# Substitutions in a minibinder against a DUF1876 protein

The target was a DUF1876 domain-containing protein from Streptomycetaceae.

Target sequence: MDTMRHEWDVRLFFDEDGRHTECEARLVGERAPGVTARGASTCSDTDRPEARIGEELAAARALSALARKVFSQASGDIEDEVRRPIHLMY

Starting minibinder: GVSLSVKLKKDSLEAAMVSPGSWGQNNKNTVSKKEVKRLVKNMGMSPKQAVKDILYMLFGDNAKKILKDKKNKKDVKKFEKLIKEIAKQ

Backbone model:
């Protein structure tokens, strides 16, 4: 049995400024769509400060957007594939 | 409420969403001009439909909140206009 493993990486980059957290998610890999996405979180004056929560929320929002961008790419590729000629077999 | 602002950049369209309150966000995301053209020209979306799809792609379920809030009507219209302009390029 010939099983091949193929990998993509998602890298998360955080920028933090007091109460504000931004996250950029980058998809990298062979044949991966070249998409990135961003998420953010703001700890309001009434929230208990927790850097971990800010990072979790920003990351979740970035990853969700990245997934939607990948889905958009796949949707377009499927539409292109449906339009290709069908070869009839006898 | 959830508010929207839109800015045209050199190679992309930037949309910022502000969701105030506890653990809210000021989330700036972009869609490339190439992707905008693909949606409108290649896939045949109207600019109005493209606004909906792009907002969902960038902000998920918050897109519905943005679109239903009448205080965002001006910014949504600007978004539609910018999409039309990009599609003509």
């Amino acid at each position: 049995m010939d099983t091949m493993r193929h990998e993509w990486d998602v890298r998360l980059f955080f920028d933090e400024d007091g109460r504000h957290t931004e996250c950029e998610a980058r998809l990298v890999g062979e044949r991966a769509p070249g998409v990135t996405a961003r998420g953010a979180s703001t700890c309001s004056d009434t929230d208990r400060p927790e850097a971990r929560i800010g990072e979790e929320l920003a990351a979740a929002r970035a990853l969700s957007a990245l997934a939607r961008k990948v889905f958009s790419q796949a949707s377009g590729d499927i539409e292109d594939e449906v339009r290709r000629p069908i070869h009839l077999m006898y | 409420g959830v508010s929207l602002s839109v800015k045209l950049k050199k190679d992309s369209l930037e949309a910022a969403m502000v969701s105030p309150g506890s653990w809210g966000q000021n989330n700036k995301n972009t869609v490339s001009k190439k992707e905008v053209k693909r949606l409108v020209k290649n896939m045949g979306m109207s600019p109005k439909q493209a606004v909906k799809d792009i907002l969902y792609m960038l902000f998920g379920d918050n897109a519905k909140k943005i679109l239903k809030d009448k205080k965002n009507k001006k910014d949504v219209k600007k978004f539609e206009k910018l999409i039309k302009e990009i599609a003509k390029q």

Nothing here was measured: all structures and binding effects are computational predictions.

## Trial 1: W23Y, R38I and Y56W

Introducing W23Y, R38I and Y56W into the binder brought a large decline in predicted binding. The binder's loop residue Trp23 had nestled against target Cys43, Asp47, Ile53, Gly54 and Leu57. On the binder's helices, Arg38 had hydrogen-bonded to target Ser72, and Tyr56 had leaned on target Arg68.

Tyrosine may have covered that partly hydrophobic patch less well than tryptophan, but the variant had no reliable pose and the substitutions could not be judged separately. The starting sequence remained the working design.

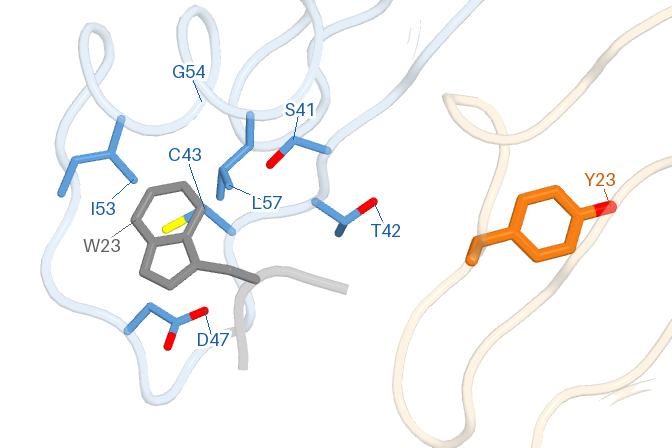
W23Y overlaid on the earlier pose near target Cys43, Ile53 and Leu57, with the old side chain gray, the new one orange and target residues blue. Dashes in these pictures mark polar contacts in a single prediction; the discussion ignores those that don't recur across predictions.

## Trial 2: E35Y, Y56S and F59S

The prediction was that E35Y, Y56S and F59S greatly weakened binding. Glu35, in the binder's first helix, had hydrogen-bonded to target Ser72. In its second helix, Tyr56 had rested against target Arg68, which Phe59 only grazed. Replacing both rings with serine may have cost packing and helix stability, though no dependable complex emerged to show it. The variant was dropped.

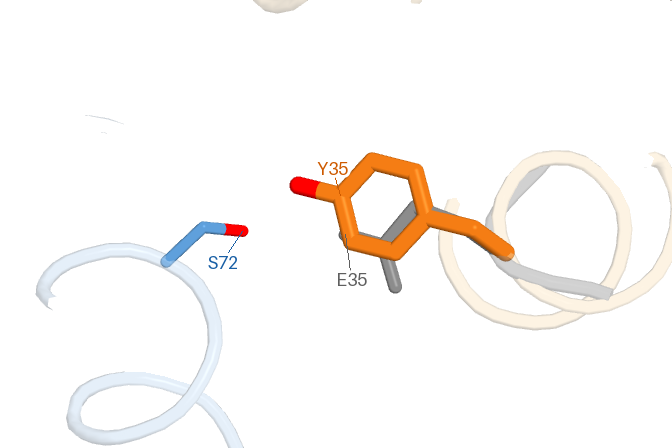
E35Y overlaid on the earlier pose beside target Ser72.

## Trial 3: N27H, N29E and M57W

N27H, N29E and M57W, placed in the working design, shifted predicted binding sharply for the worse. On the binder's third strand, Asn27 had touched target Gly39, and Asn29 had hydrogen-bonded to the backbone of target Arg38. Binder Met57, in the second helix, had lain against target Arg68 and Lys69.

Glutamate lacks asparagine's amide donor, and tryptophan is bulkier and stiffer than methionine. Either could help explain why this discarded variant found no convincing fit.

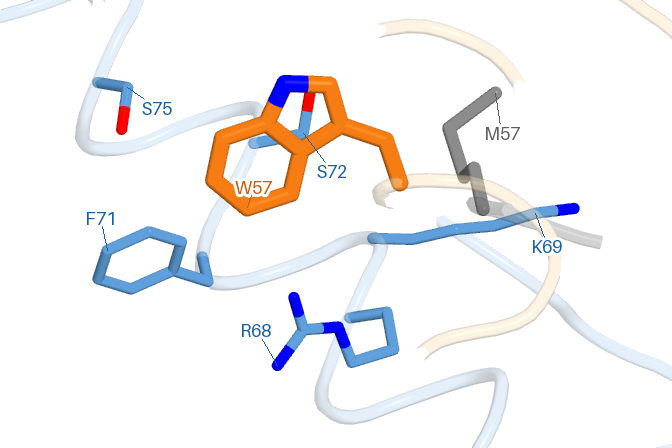
M57W with target Arg68, Lys69, Phe71 and Ser72.

## Trial 4: M43Y and M57Y

The outcome of M43Y and M57Y was a large loss of computed binding. Met43, in the binder's first helix, had only brushed target Glu79, while binder Met57 had fitted against target Arg68 and Lys69. A rigid ring might follow those long side chains less easily than methionine, but without a trustworthy pose the cause stayed open. Neither substitution was kept.

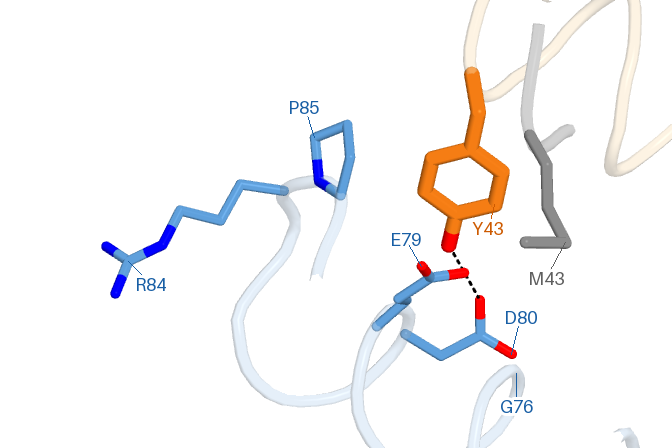
M43Y with target Gly76, Glu79 and Asp80.

## Trial 5: N27I, Y56T and F59K

With N27I, Y56T and F59K, the binder was predicted to hold the target far less firmly. It lost an amide beside target Gly39 and the tyrosine ring against target Arg68, and gained a positive charge near that same arginine. Lost packing and repulsion were both plausible, although the variant could not be placed with confidence. The working design stood.

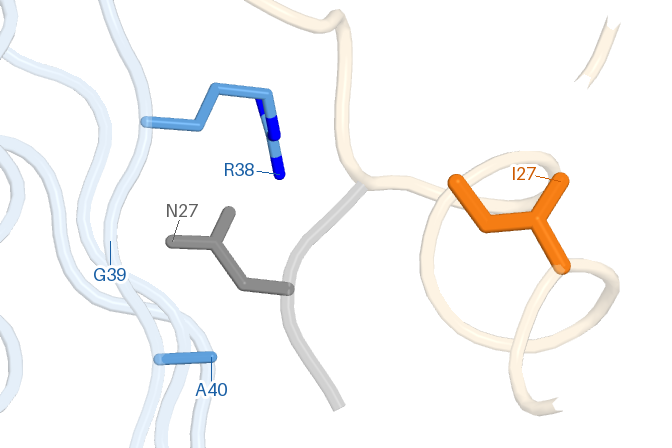
N27I overlaid on the earlier pose near target Arg38, Gly39 and Ala40.

## Trial 6: N29Q, N42R and M43R

Introducing N29Q, N42R and M43R improved predicted binding. Asn42 and Met43, in the binder's first helix, had scarcely reached the target. Now Arg42 formed a salt bridge with target Asp80, and Arg43 with target Glu79. Binder Gln29 preserved the contacts with target Arg38, while binder Asn27 lost its packing against target Gly39.

Long, positive side chains reaching an acidic stretch of target helix seemed the likeliest explanation, though none was tested alone. All three substitutions entered the working design.

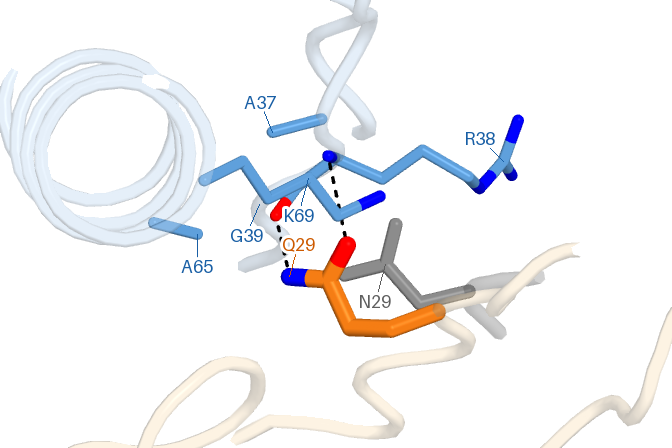
N29Q with target Ala37, Arg38 and Gly39.

## Trial 7: N26E and N27Q

The computed verdict was that N26E and N27Q weakened binding. On the binder's third strand, Asn26 had skimmed target His20, Ala40 and Thr42, whereas Glu26 skimmed only Ala40. Binder position 27 stayed in marginal contact, and binder Arg38 even gained a salt bridge to target Glu79. These contacts did not clearly explain the decline, and the pair was set aside.

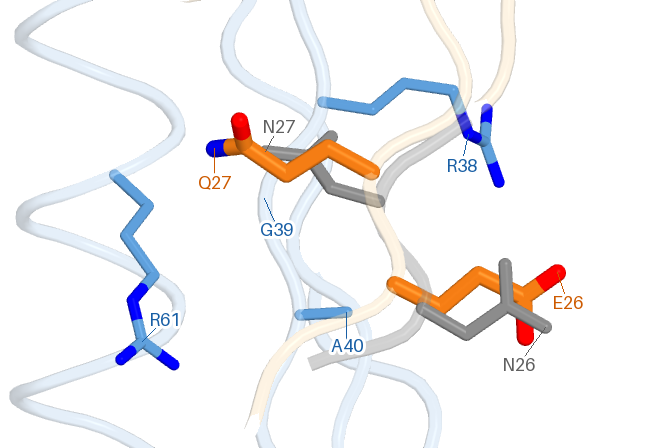
N27Q and N26E with target Arg38, Gly39, Ala40 and Arg61.

## Trial 8: E35K and F59E

E35K and F59E, added to the working design, moved predicted binding unfavorably. Binder Lys35 kept the hydrogen bond to target Ser72 and also reached its backbone, while binder Glu59, like the phenylalanine, hardly met target Arg68.

Other contacts appeared elsewhere, but the binder's backbone lost hydrogen bonds from Trp23 to target Asp47 and from Gly24 to target Arg61. Those losses may have outweighed the gains. Neither substitution went forward.

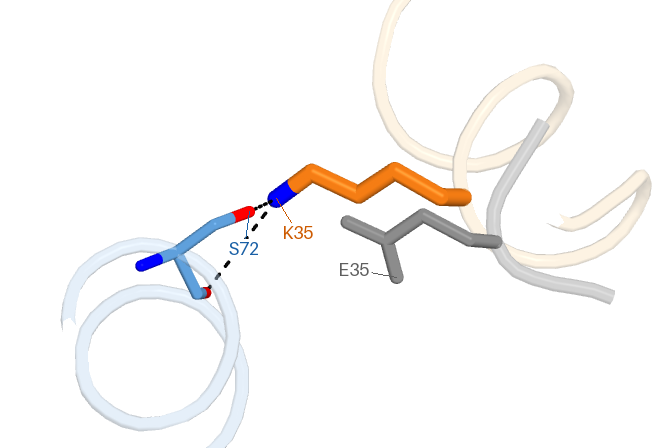
E35K beside target Ser72.

## Trial 9: E14I, A16S and Q29N

The result of E14I, A16S and Q29N was a gain in modelled binding. Positions 14 and 16, on the binder's second strand, had no lasting target contact before or after. The restored binder Asn29 engaged target Arg38 just as glutamine had.

The new contacts lay elsewhere: binder Asn27 returned to target Gly39, binder Arg38 hydrogen-bonded to target Gln73, and binder Arg43 met target Ser75. The binder may have settled a little differently, though no single substitution could be credited. All three were carried forward.

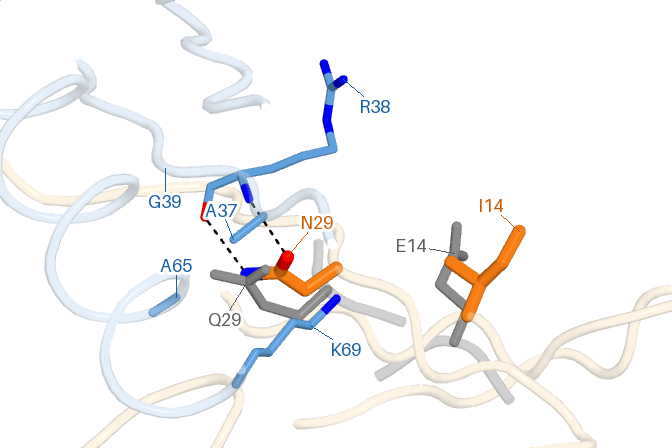
Q29N and E14I, shown with target Ala37, Arg38 and Gly39.

## Trial 10: W23R, R43Y and L58Y

With W23R, R43Y and L58Y, the binder's predicted grip was much looser. A charged side chain replaced the tryptophan against target Ile53 and Leu57, and tyrosine could not reproduce binder Arg43's salt bridge to target Glu79. Binder Leu58 had made only glancing contact. The first two changes offered plausible causes, but no credible pose resulted, and the variant was rejected.

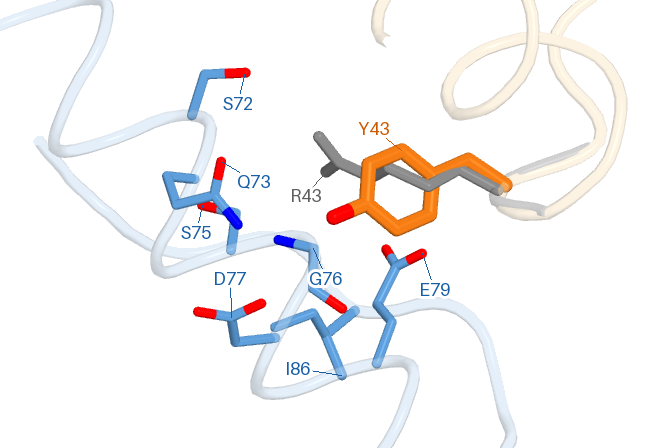
R43Y overlaid on the earlier pose near target Ser75, Gly76 and Glu79.

## Trial 11: W23N and F59D

Introducing W23N and F59D produced a steep fall in predicted binding. Small, polar asparagine probably could not cover the target patch that binder Trp23 had occupied, consistent with the other replacements there. Binder Phe59 had little contact with target Arg68, but aspartate might have unsettled the second helix. The bound arrangement was uncertain, and the working design stayed as it was.

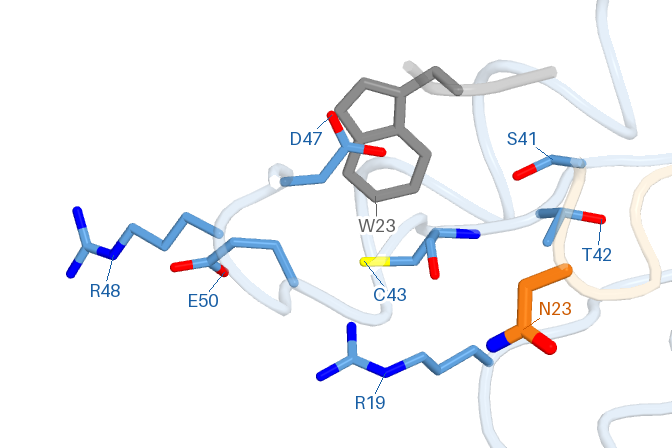
W23N overlaid on the earlier pose near target Thr42, Cys43 and Asp47.

## Trial 12: G24M, R43E and Y56F

The forecast for G24M, R43E and Y56F was much weaker binding. Binder Gly24 had paired backbone to backbone with target Thr42, an approach that may leave little room for a side chain. R43E turned the partner of target Glu79 into a like charge, and Y56F removed the hydroxyl from the ring against target Arg68. No reliable complex distinguished these effects, and none of the three was retained.

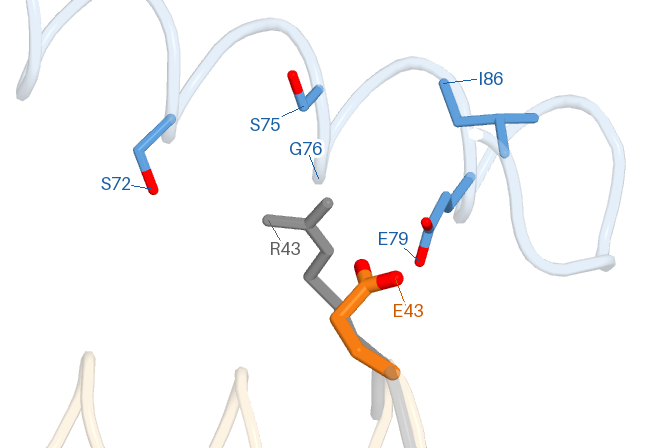
R43E overlaid on the earlier pose near target Ser75, Gly76 and Glu79.

## Trial 13: Q25E and L39K

Q25E and L39K, placed in the working design, shifted predicted binding favorably. On the binder's third strand, Glu25 kept glutamine's packing against target Ala40 and Arg61 and added a salt bridge to that arginine. In the first helix, Lys39 hydrogen-bonded to target Ser72, which leucine had only grazed.

Binder Asn27 also gained contacts with target Arg38 and Ala40, although binder Arg38 let go of target Gln73. Both substitutions supplied a complementary polar group, so either may have helped. Both were adopted.

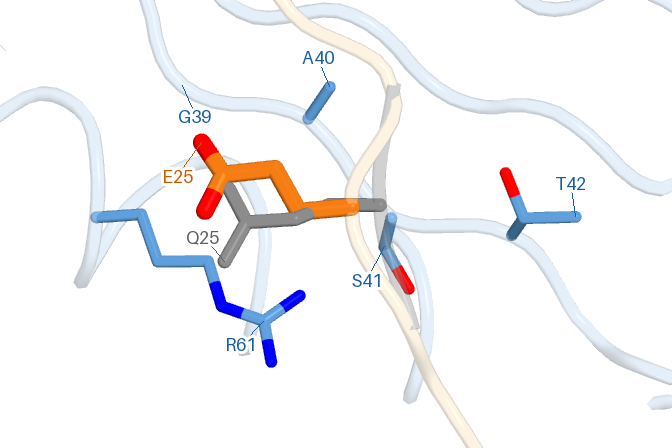
Q25E with target Ala40, Thr42 and Arg61.

## Trial 14: K28A, N29H and R38K

The outcome of K28A, N29H and R38K was a loss of predicted binding. By now, binder Arg38 hydrogen-bonded to the backbone of target Gly76 and formed salt bridges with target Asp77 and Asp80. Lysine kept only the Asp80 bridge, perhaps because it lacks arginine's broad, forked tip.

Binder Ala28 stayed peripheral, and His29 preserved the hydrogen bond to the backbone of target Arg38. Elsewhere, hydrogen bonds to target Lys69 and Ser72 disappeared while another formed to target Ala40. The set was not kept.

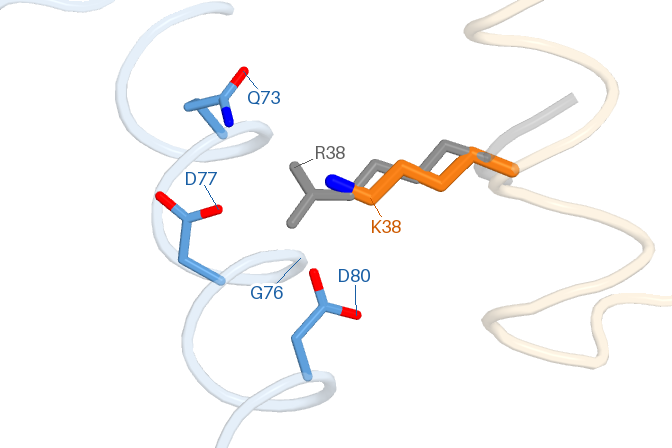
R38K with target Gln73, Gly76, Asp77 and Asp80.

## Trial 15: R43Y, L58I and G60L

With R43Y, L58I and G60L, the binder was expected to hold on far more weakly. R43Y again removed the charge paired with target Glu79. Binder Leu58 and Gly60 had only brushed the target around Arg68, but a beta-branched residue in the helix or lost flexibility in the following loop might have strained the fold. The variant had no well-defined placement and was left behind.

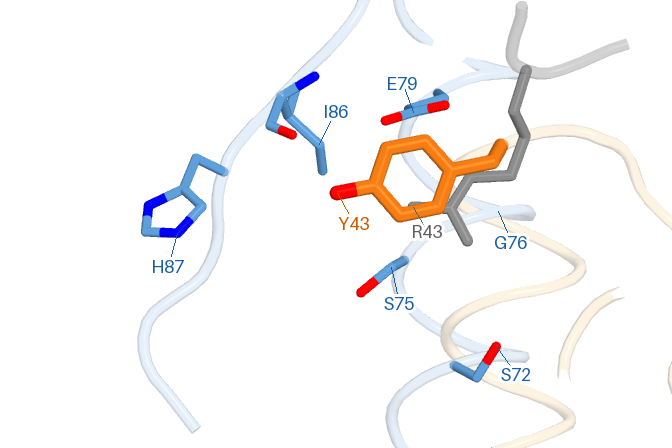
R43Y overlaid on the earlier pose near target Ser75, Glu79 and Ile86.

## Trial 16: G24I and M57Q

Introducing G24I and M57Q led to a large drop in computed binding. Isoleucine may have crowded the binder's backbone hydrogen bonds to target Thr42 and Arg61. Glutamine offered a more polar surface where binder Met57 had pressed against target Arg68, Lys69 and Ser72. With no dependable pose, both explanations remained guesses, and the working design was unchanged.

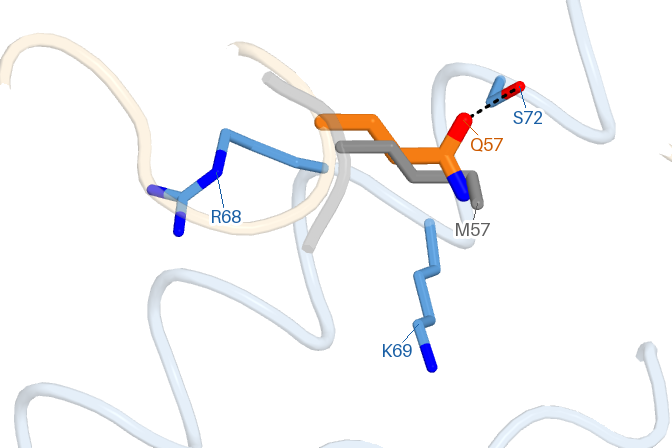
M57Q with target Arg68, Lys69 and Ser72.

## Trial 17: N26T, N29S and L58R

The prediction for N26T, N29S and L58R was greatly weakened binding. Binder Asn26 had been marginal, but serine may have been too short to replace Asn29's hydrogen bond to the backbone of target Arg38. L58R put a positive charge near target Arg68 and Lys69, possibly causing repulsion. No convincing complex emerged, and the variant was discarded.

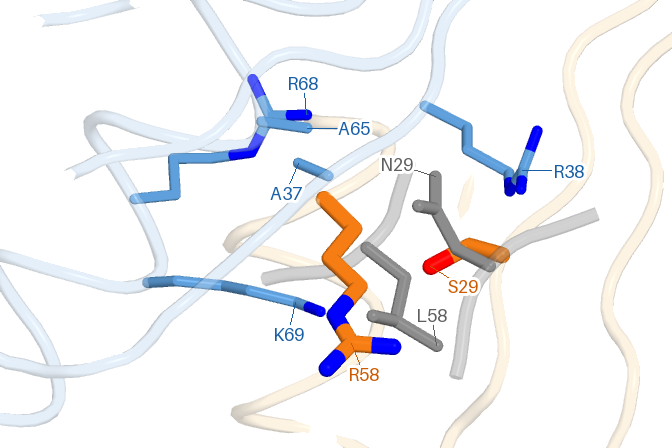
N29S and L58R overlaid on the earlier pose near target Arg38, Arg68 and Lys69.

## The final design: E14I, A16S, Q25E, L39K, N42R and M43R

The best design came from trial 13 and was predicted to bind far better than the start, with a confidently modelled interface. It combined trials 6, 9 and 13, with binder position 29 back at asparagine.

Final sequence: GVSLSVKLKKDSLIASMVSPGSWGENNKNTVSKKEVKRKVKRRGMSPKQAVKDILYMLFGDNAKKILKDKKNKKDVKKFEKLIKEIAKQ

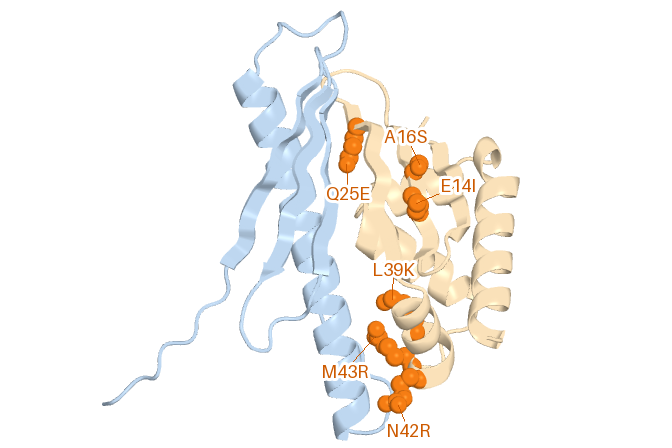
The final complex, with the target pale blue, the binder pale orange and side chains that differ from the start as orange spheres.

## What this target wants from a binder

The predictions favored tryptophan at binder position 23, covering the patch around target Ile53 and Leu57, followed by glycine at 24 for backbone pairing with target Thr42. Along that binder strand, they favored Glu25 opposite target Arg61, and asparagines at 27 and 29 beside the backbone of target Arg38.

On the binder's first helix, they favored arginines at 38, 42 and 43 facing target Asp77, Glu79 and Asp80, with binder Glu35 and Lys39 hydrogen-bonding to target Ser72. On the second, aromatic Tyr56 and flexible Met57 supplied packing around target Arg68 and Lys69.

Substitutions always came in groups, so the warnings are inferences. The predictions disfavored variants that replaced binder Trp23, Tyr56 or Met57, gave position 24 a bulky side chain, or removed arginine from 38 or 43. Every variant that altered binder positions 58 to 60 also fared worse, so even residues with little target contact may be best left alone.